# Mutating a minibinder against ScpB

The target is the SMC-Scp complex subunit ScpB from Desulfurobacteriaceae, or possibly one domain of it: MSSVKRAVEAAVFLSQEPVSEKVLSERLGFDIEEVKKSLEELLKEYSGRGIVLKKVAGGYRFFTAPDLSDTLRSFVEDRPVKLSRHLLEVLAIIAYHQPITKKDIARIRGQNPDGAIKSLLEKGLIEVAGRANTPGRPKLYRTTDAFLYHFGLNSIKELPEISLEEDLNEQS

The starting design is a 65-residue minibinder: MKIMSKEKAEKKKKKLEKELDKLKEEYEEIMRSPFNPDSYEILQQLEKKMFILEGAIFLIRIMMQ

Backbone model:
């Protein structure tokens, strides 16, 4: 394998975006015809492997072979949405109705929120915001700045509007 | 107490479901496409956006009961 071809191969591997023949020639300092020849050879050499070279968007990039997508699925970590469903529902109730008591969270969801509240407190996504002025002085919960940071929000107002949700808990 | 119309709630739910479906398609496409180490960051951002939409859809569904 020529030194030009080895350098072109490495440069394409190193690039996170498709890289053109012109960019390879200019940045590596090689003659464009040698770069083109190297790419043609690399396309052929990788055509049956687990990693393939493709020309896309006017440039060249390595990909895993398309026929391996299902095989490789288990290798790429998949986050279990179902394990987060309980936490998501409680977190959404708090985010939209804060400050809110455990009793009101349970009323809205129809299930005991104790485990989810404990987990959300441990993760730092919610906090105790005070106590209600009702008998028993139950704790009030709210989201934290860590919640905003975690979900890429600048403020709670960036949540999708579900208008009139305040009717559920903040009146009467 | 304000009462949201079922009609308005359904329209909002459908809009959010459309957005969620688009994100799910993008997520699945990345999961089935050739591996790229940068994909982990993209998948993480998609998961965050999908969680927010799922939460909103959940609450609208409860409001419509």

The binder has two helices joined by a loop. Helix 2 lies along a mostly hydrophobic target surface that includes L88, I93, F151, P160 and I162. Helix 1 reaches target R73 and L164, and the loop meets target F63.

Every structure and binding change here is a computational prediction, not an experimental observation. Each variant is built on the working design, the best one so far, and compared with it.

## K8V and F51M

Binder K8, in helix 1, has no steady contact, while F51, in helix 2, rests on target L88 and F151. What these mutations do, basically, is leave predicted binding as it was, so neither is kept. The pose shifts, V8 grazes target L164, and M51 keeps both partners, suggesting that this spot needs no aromatic ring.

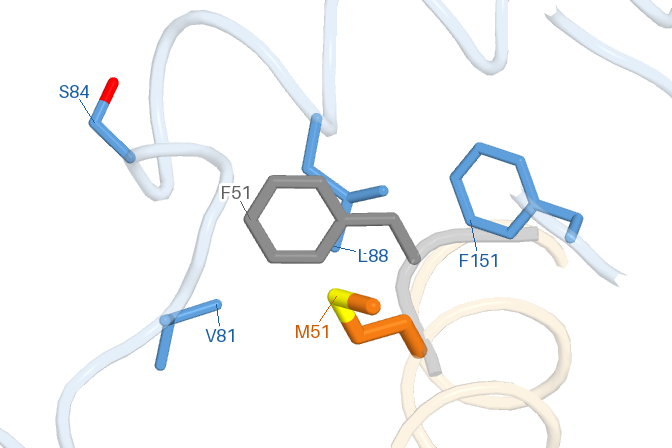
F51M near target L88 and F151, with the old side chain gray, the new one orange and target residues blue. Throughout, dashed lines are the polar contacts of just the one model drawn; only those that persist from model to model count as bonds in the text.

## K48Q and I52E

In helix 2, K48 lies against target H150 and F151 and hydrogen-bonds to the H150 backbone. I52 nestles among target F151, L153 and P160. Carrying both mutations, the binder is predicted to bind less well, and they are dropped. No reliable pose emerges, but burying a glutamate among hydrophobic side chains is a plausible cost.

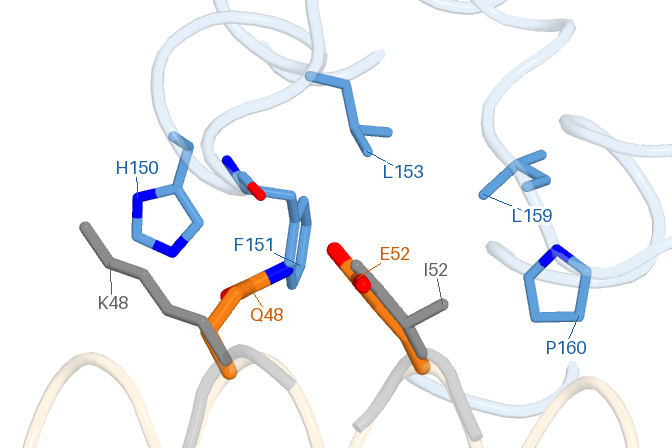
I52E and K48Q, laid onto the earlier pose, near target H150, F151, L153 and P160.

## E28R and F58V

E28, in helix 1, forms a salt bridge with target R73, and F58, in helix 2, covers target E89 and I93. This pair seems to hurt predicted binding and is discarded. The pose is uncertain, though arginine could repel target R73 and valine would cover less surface.

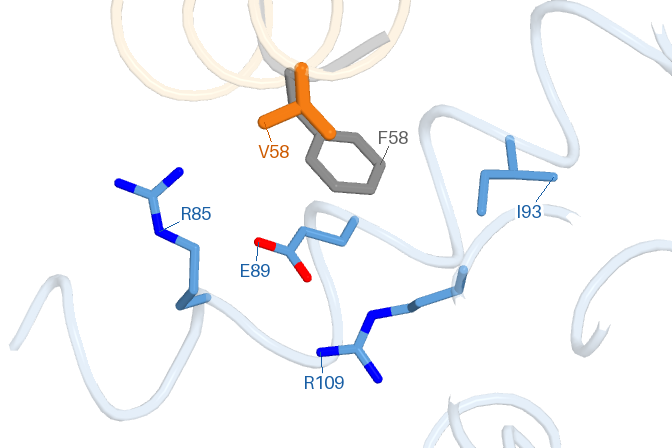
F58V, laid onto the earlier pose, near target E89 and I93.

## L16Y

L16, in helix 1, touches target P160. The mutation boosts predicted binding and enters the working design. In a shifted pose, Y16 lies against target P160 and E161 and hydrogen-bonds to the E161 backbone. Tyrosine probably suits this loop because it offers both a flat packing face and a polar tip.

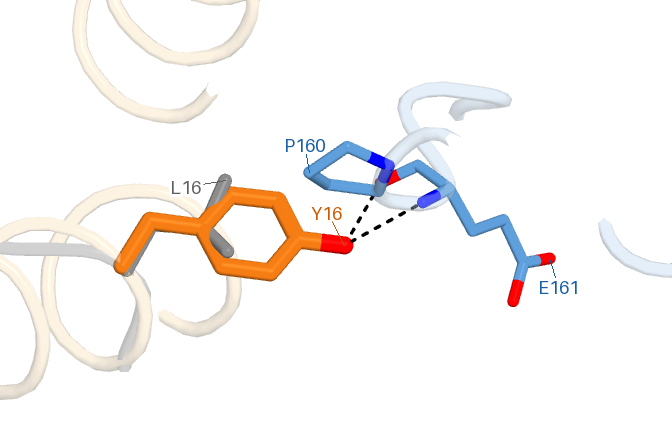
L16Y near target P160 and E161, with the old binder laid onto the new pose.

## F51I and L59V

F51 now touches target L83, L88 and F151. Farther along helix 2, L59 meets target A92, I93, Y96 and I162. With these mutations the binder is improved in modelled binding, and both stay.

I51 gives up target L83 and V59 gives up target I93, which binder I62 picks up as the pose shifts. Smaller side chains may let the helix settle more comfortably, although neither is tested alone.

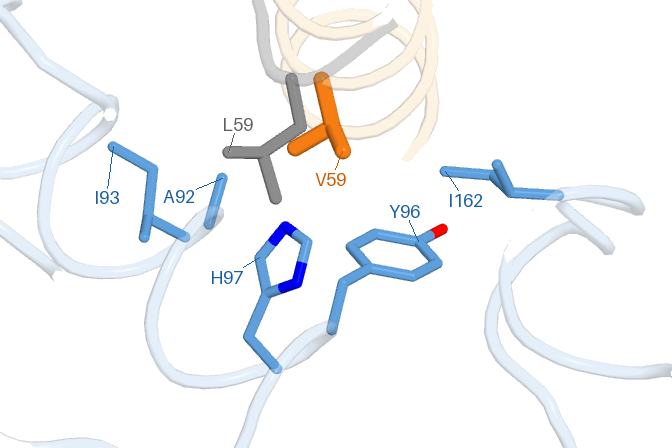
L59V near target A92, I93, Y96 and I162.

## F58K and M63S

F58 sits on target E89 and I93, and M63, near the end of helix 2, touches target L164. The pair looks very damaging to predicted binding and is rejected. There is no dependable pose to inspect, but trading two hydrophobic side chains for polar ones likely undermines packing.

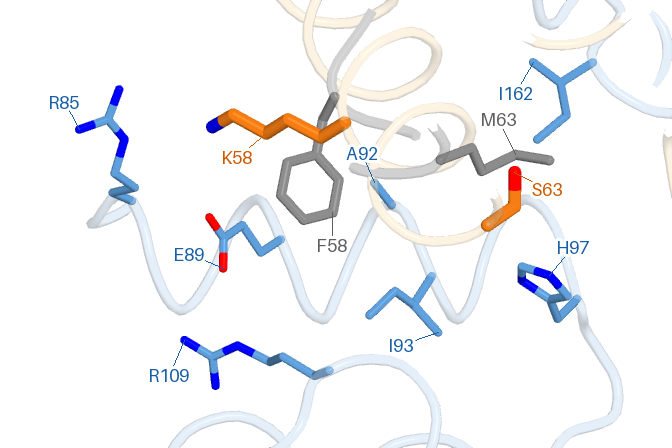
F58K and M63S near target E89, I93 and I162.

## K8I and P37N

K8 only brushes target S163, and P37, in the binder's loop, has no lasting contact. Together the mutations raise predicted binding, and both are carried forward.

The pose moves, I8 packs against target L164, and N37 hydrogen-bonds to the backbone of target F13. Binder F35 also gains a backbone-to-backbone hydrogen bond with target T64. Better hydrophobic contact and a better-anchored loop could each contribute.

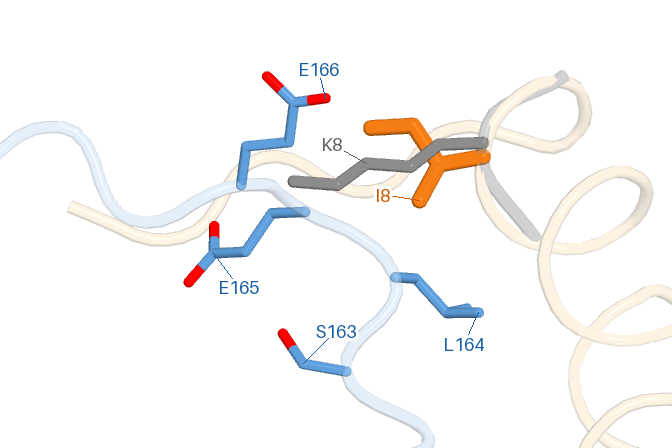
K8I near target S163 and L164, with the old binder laid onto the new pose.

## R32N and I51F

R32, in helix 1, skims target S69, while I51 rests on target L88 and F151. This variant is severely impaired in predicted binding and is set aside.

N32 grazes target P66, and F51 adds target L91. However, the pose shifts, binder P34 loses target F63 and P66, and binder K24 comes near the like-charged target R73. The larger ring may displace the binder, though R32N could share the blame.

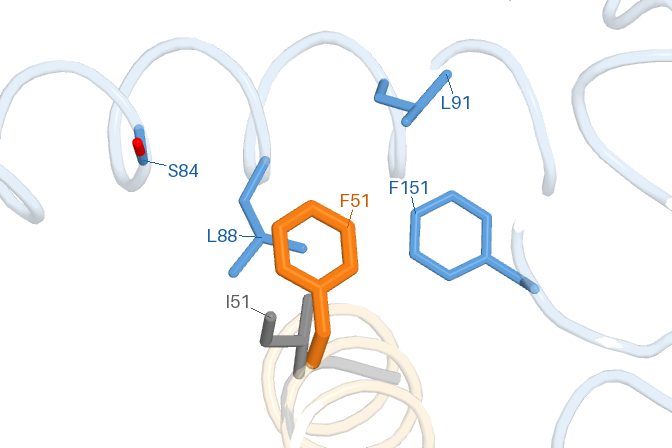
I51F near target L88, L91 and F151, with the old binder laid onto the new pose.

## S33E, F35Y, N36A and E47Y

In the loop, S33 skims target S69, F35 bonds to target T64 through its backbone and packs on T64, L72 and V76, and N36 meets target R61 and F63. E47, in helix 2, has no steady partner. The set seems to help predicted binding, and all four are adopted.

The three loop positions keep their contacts, while Y47 now lies against target R79. Binder Y27 and N37 gain hydrogen bonds to target R79 and the S15 backbone, respectively. An aromatic ring pairs well with arginine, but no single mutation can take the credit.

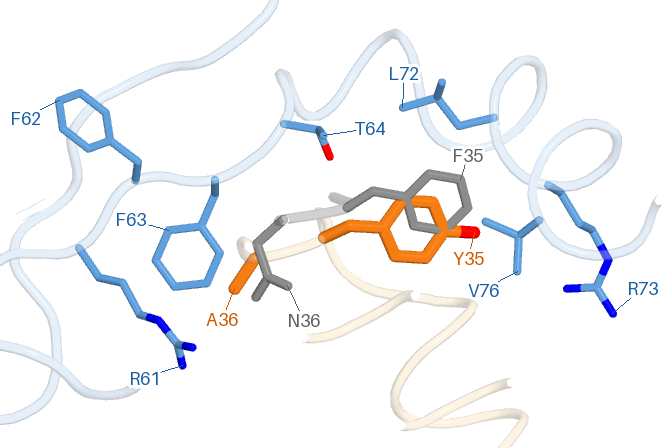
F35Y and N36A near target R61, F63, T64, L72 and V76.

## Y47F

Binder Y47 leans on target R79. Removing its hydroxyl leaves predicted binding about the same, and tyrosine stays. F47 makes the same contact, so the ring is probably what counts.

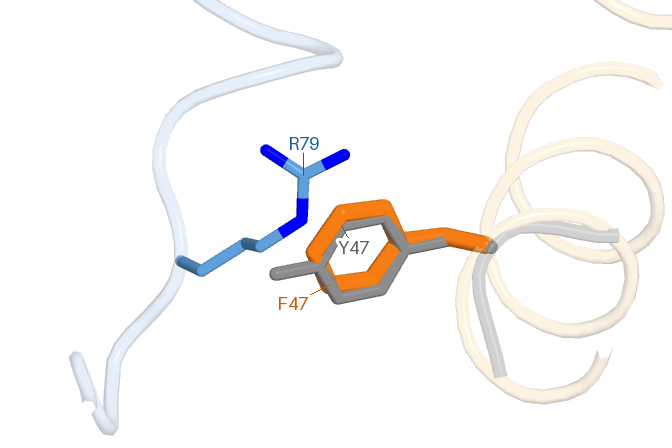
Y47F beside target R79.

## M4R and S5Q

At the start of helix 1, M4 packs against target L164 and S5 just reaches it. Carrying these mutations, the binder is expected to bind better, and both join the working design.

R4 lies along target E166 and forms a salt bridge with target E170, while Q5 takes over packing on L164. A positive charge plausibly suits this acidic tail, and the gain comes despite binder I62 losing target I93.

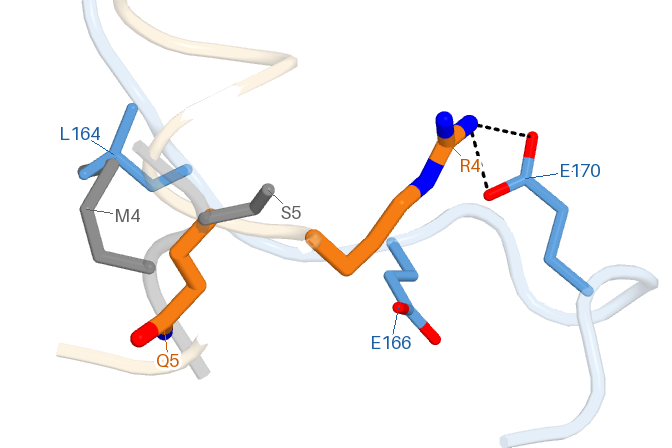
M4R and S5Q near target L164, E166 and E170, with the old binder laid onto the new pose.

## Y27H and I52H

Y27, in helix 1, lightly touches target E77, and I52 sits among target F151, L153 and P160. The two histidines appear to hurt predicted binding badly and are not kept.

H27 brushes target E77 and R79, and H52 retains only a slight touch on target L153. The pose shifts, and binder R4, I8 and K12 lose contacts with the target's tail. As with I52E, a polar side chain seems a poor match for this hydrophobic patch.

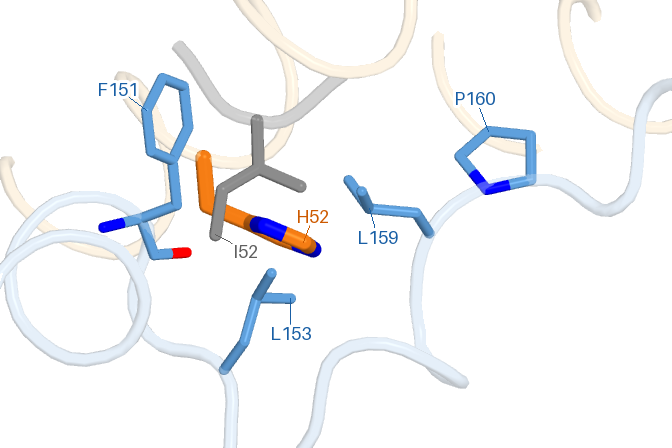
I52H near target F151, L153 and P160.

## F58Y and I62F

In helix 2, F58 covers target E89 and I93, and I62 meets target I108. These mutations reduce predicted binding and are dropped. Both new rings keep the same partners, but binder E28 loses its salt bridge to target R73. Extra bulk may be responsible, though the local contacts do not show how.

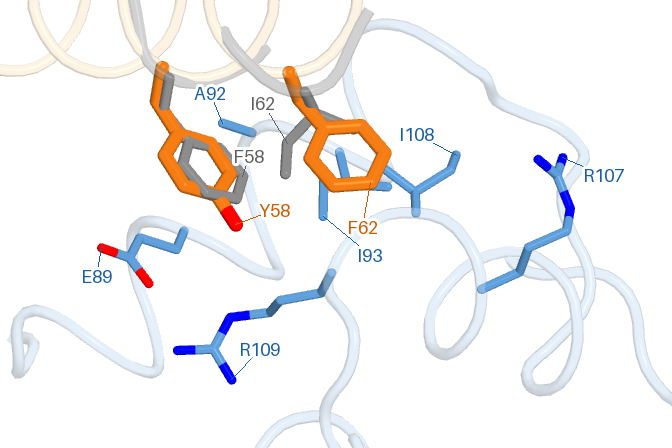
F58Y and I62F near target E89, I93 and I108.

## I8F, A36H, Y40H and Y47L

Binder I8 touches target L164, A36 meets target R61 and F63, Y40 in helix 2 rests on target V76, and Y47 leans on target R79. With all four changed, modelled binding is weaker, so the working design stands.

F8 adds target E165, H36 keeps its partners, and H40 bonds to the target V76 backbone and touches D78. But L47 leaves target R79, barely reaching P80, and binder N37 loses its bond to target F13. Those losses may outweigh the gains.

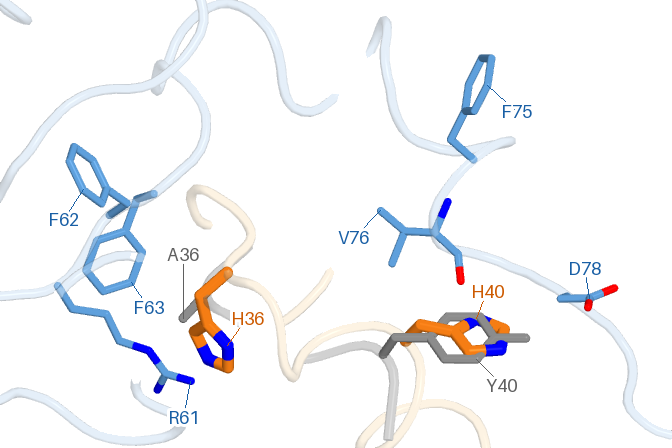
A36H and Y40H near target R61, F63, V76 and D78.

## A56K and R61E

In helix 2, A56 sits against target P160, and binder R61 lies near the like-charged target R85. The pair seems to cut predicted binding sharply and is discarded. No trustworthy pose results. Glutamate should ease the repulsion, so the likelier culprit is a long, charged lysine where alanine fitted.

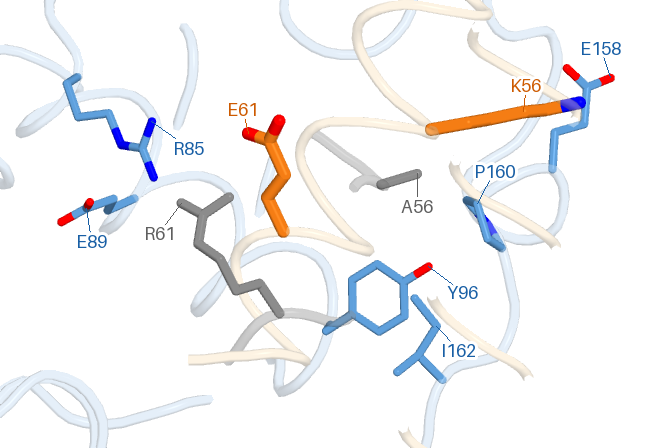
A56K and R61E near target R85 and P160.

## I8K and E28I

I8 packs against target L164, and E28 pairs with target R73. Changing both greatly lowers predicted binding, and neither mutation is retained.

K8 hydrogen-bonds to the target E165 backbone, but I28 finds no steady partner. As the pose shifts, binder R4, Q5 and K12 also lose contacts with the tail. Helix 1 has probably lost anchors at both ends.

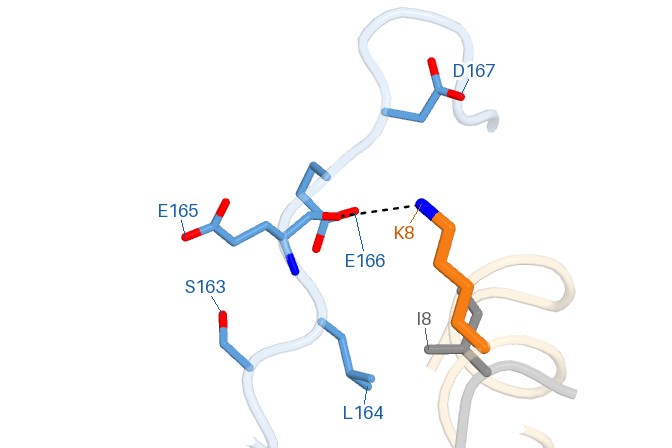
I8K near target L164 and E165.

## E33S, N37G, Y40F and Y47E

Binder E33 skims target S69, and N37 hydrogen-bonds to target R61 and the backbones of F13 and S15. Y40 and Y47 rest on target V76 and R79, respectively. The variant is predicted to bind more weakly and is left behind.

S33 gains a backbone bond to target S69 and F40 keeps V76, but G37 only grazes target T64 and E47 has no stable contact. Losing the asparagine's bonds and the ring at 47 is a likely explanation.

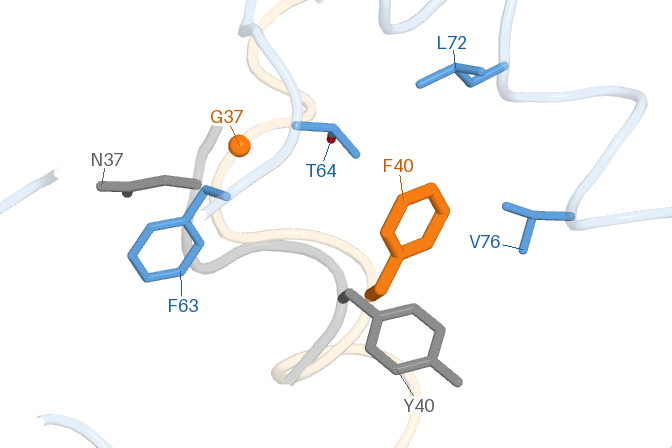
N37G and Y40F near target T64 and V76, with the old binder laid onto the new pose.

## I62F

Binder I62 touches target I108. On its own, this mutation seems to hurt predicted binding, so isoleucine stays. F62 still meets I108, leaving the contacts no help in explaining the loss. It could account for the earlier result with F58Y, whose own effect remains unclear.

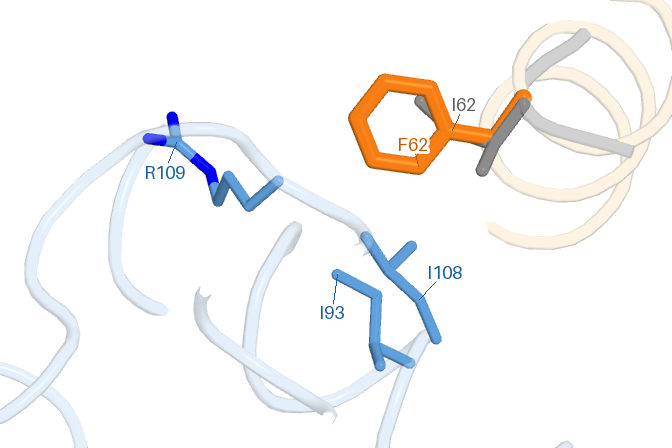
I62F near target I93 and I108.

## What ScpB wants from a binder

The best design overall is the one reached with M4R and S5Q: MKIRQKEIAEKKKKKYEKELDKLKEEYEEIMREPYANDSYEILQQLYKKMIILEGAIFVIRIMMQ

It also carries K8I, L16Y, S33E, F35Y, N36A, P37N, E47Y, F51I and L59V. Its modelled interface is confident, and it is predicted to bind far better than the starting design.

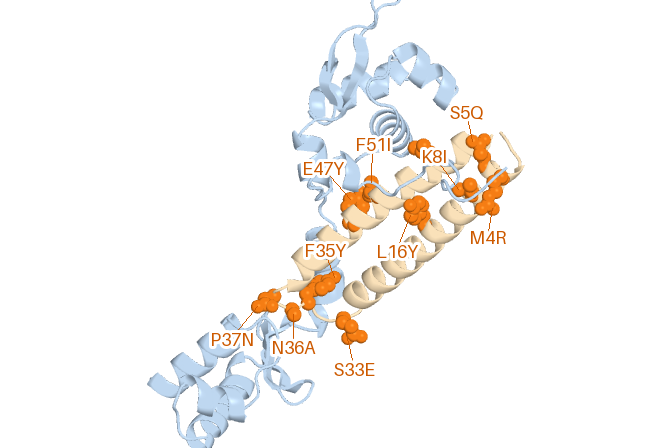
The final complex, with the target pale blue, the binder pale orange and side chains that differ from the start as orange spheres.

Along helix 2, the predictions favor compact hydrophobic residues: binder I51 and I52 around target F151, A56 against target P160, V59 by target Y96, and I62 on target I108. Binder F58 supplies a broader face over target E89 and I93, and an aromatic ring at 47 suits target R79.

On helix 1, they favor R4 by the target's acidic tail, I8 on target L164, Y16 on target P160 and E161, and E28 opposite target R73. In the loop, they favor Y35 bonded through its backbone to target T64, and N37 as a hydrogen-bonding anchor.

They argue against polar or charged residues at binder positions 52, 56 and 58, phenylalanine at 62, and giving up the salt bridge at 28. Only Y16 and the preference for I62 are isolated by single mutations that change predicted binding, so the rest of this advice is less certain.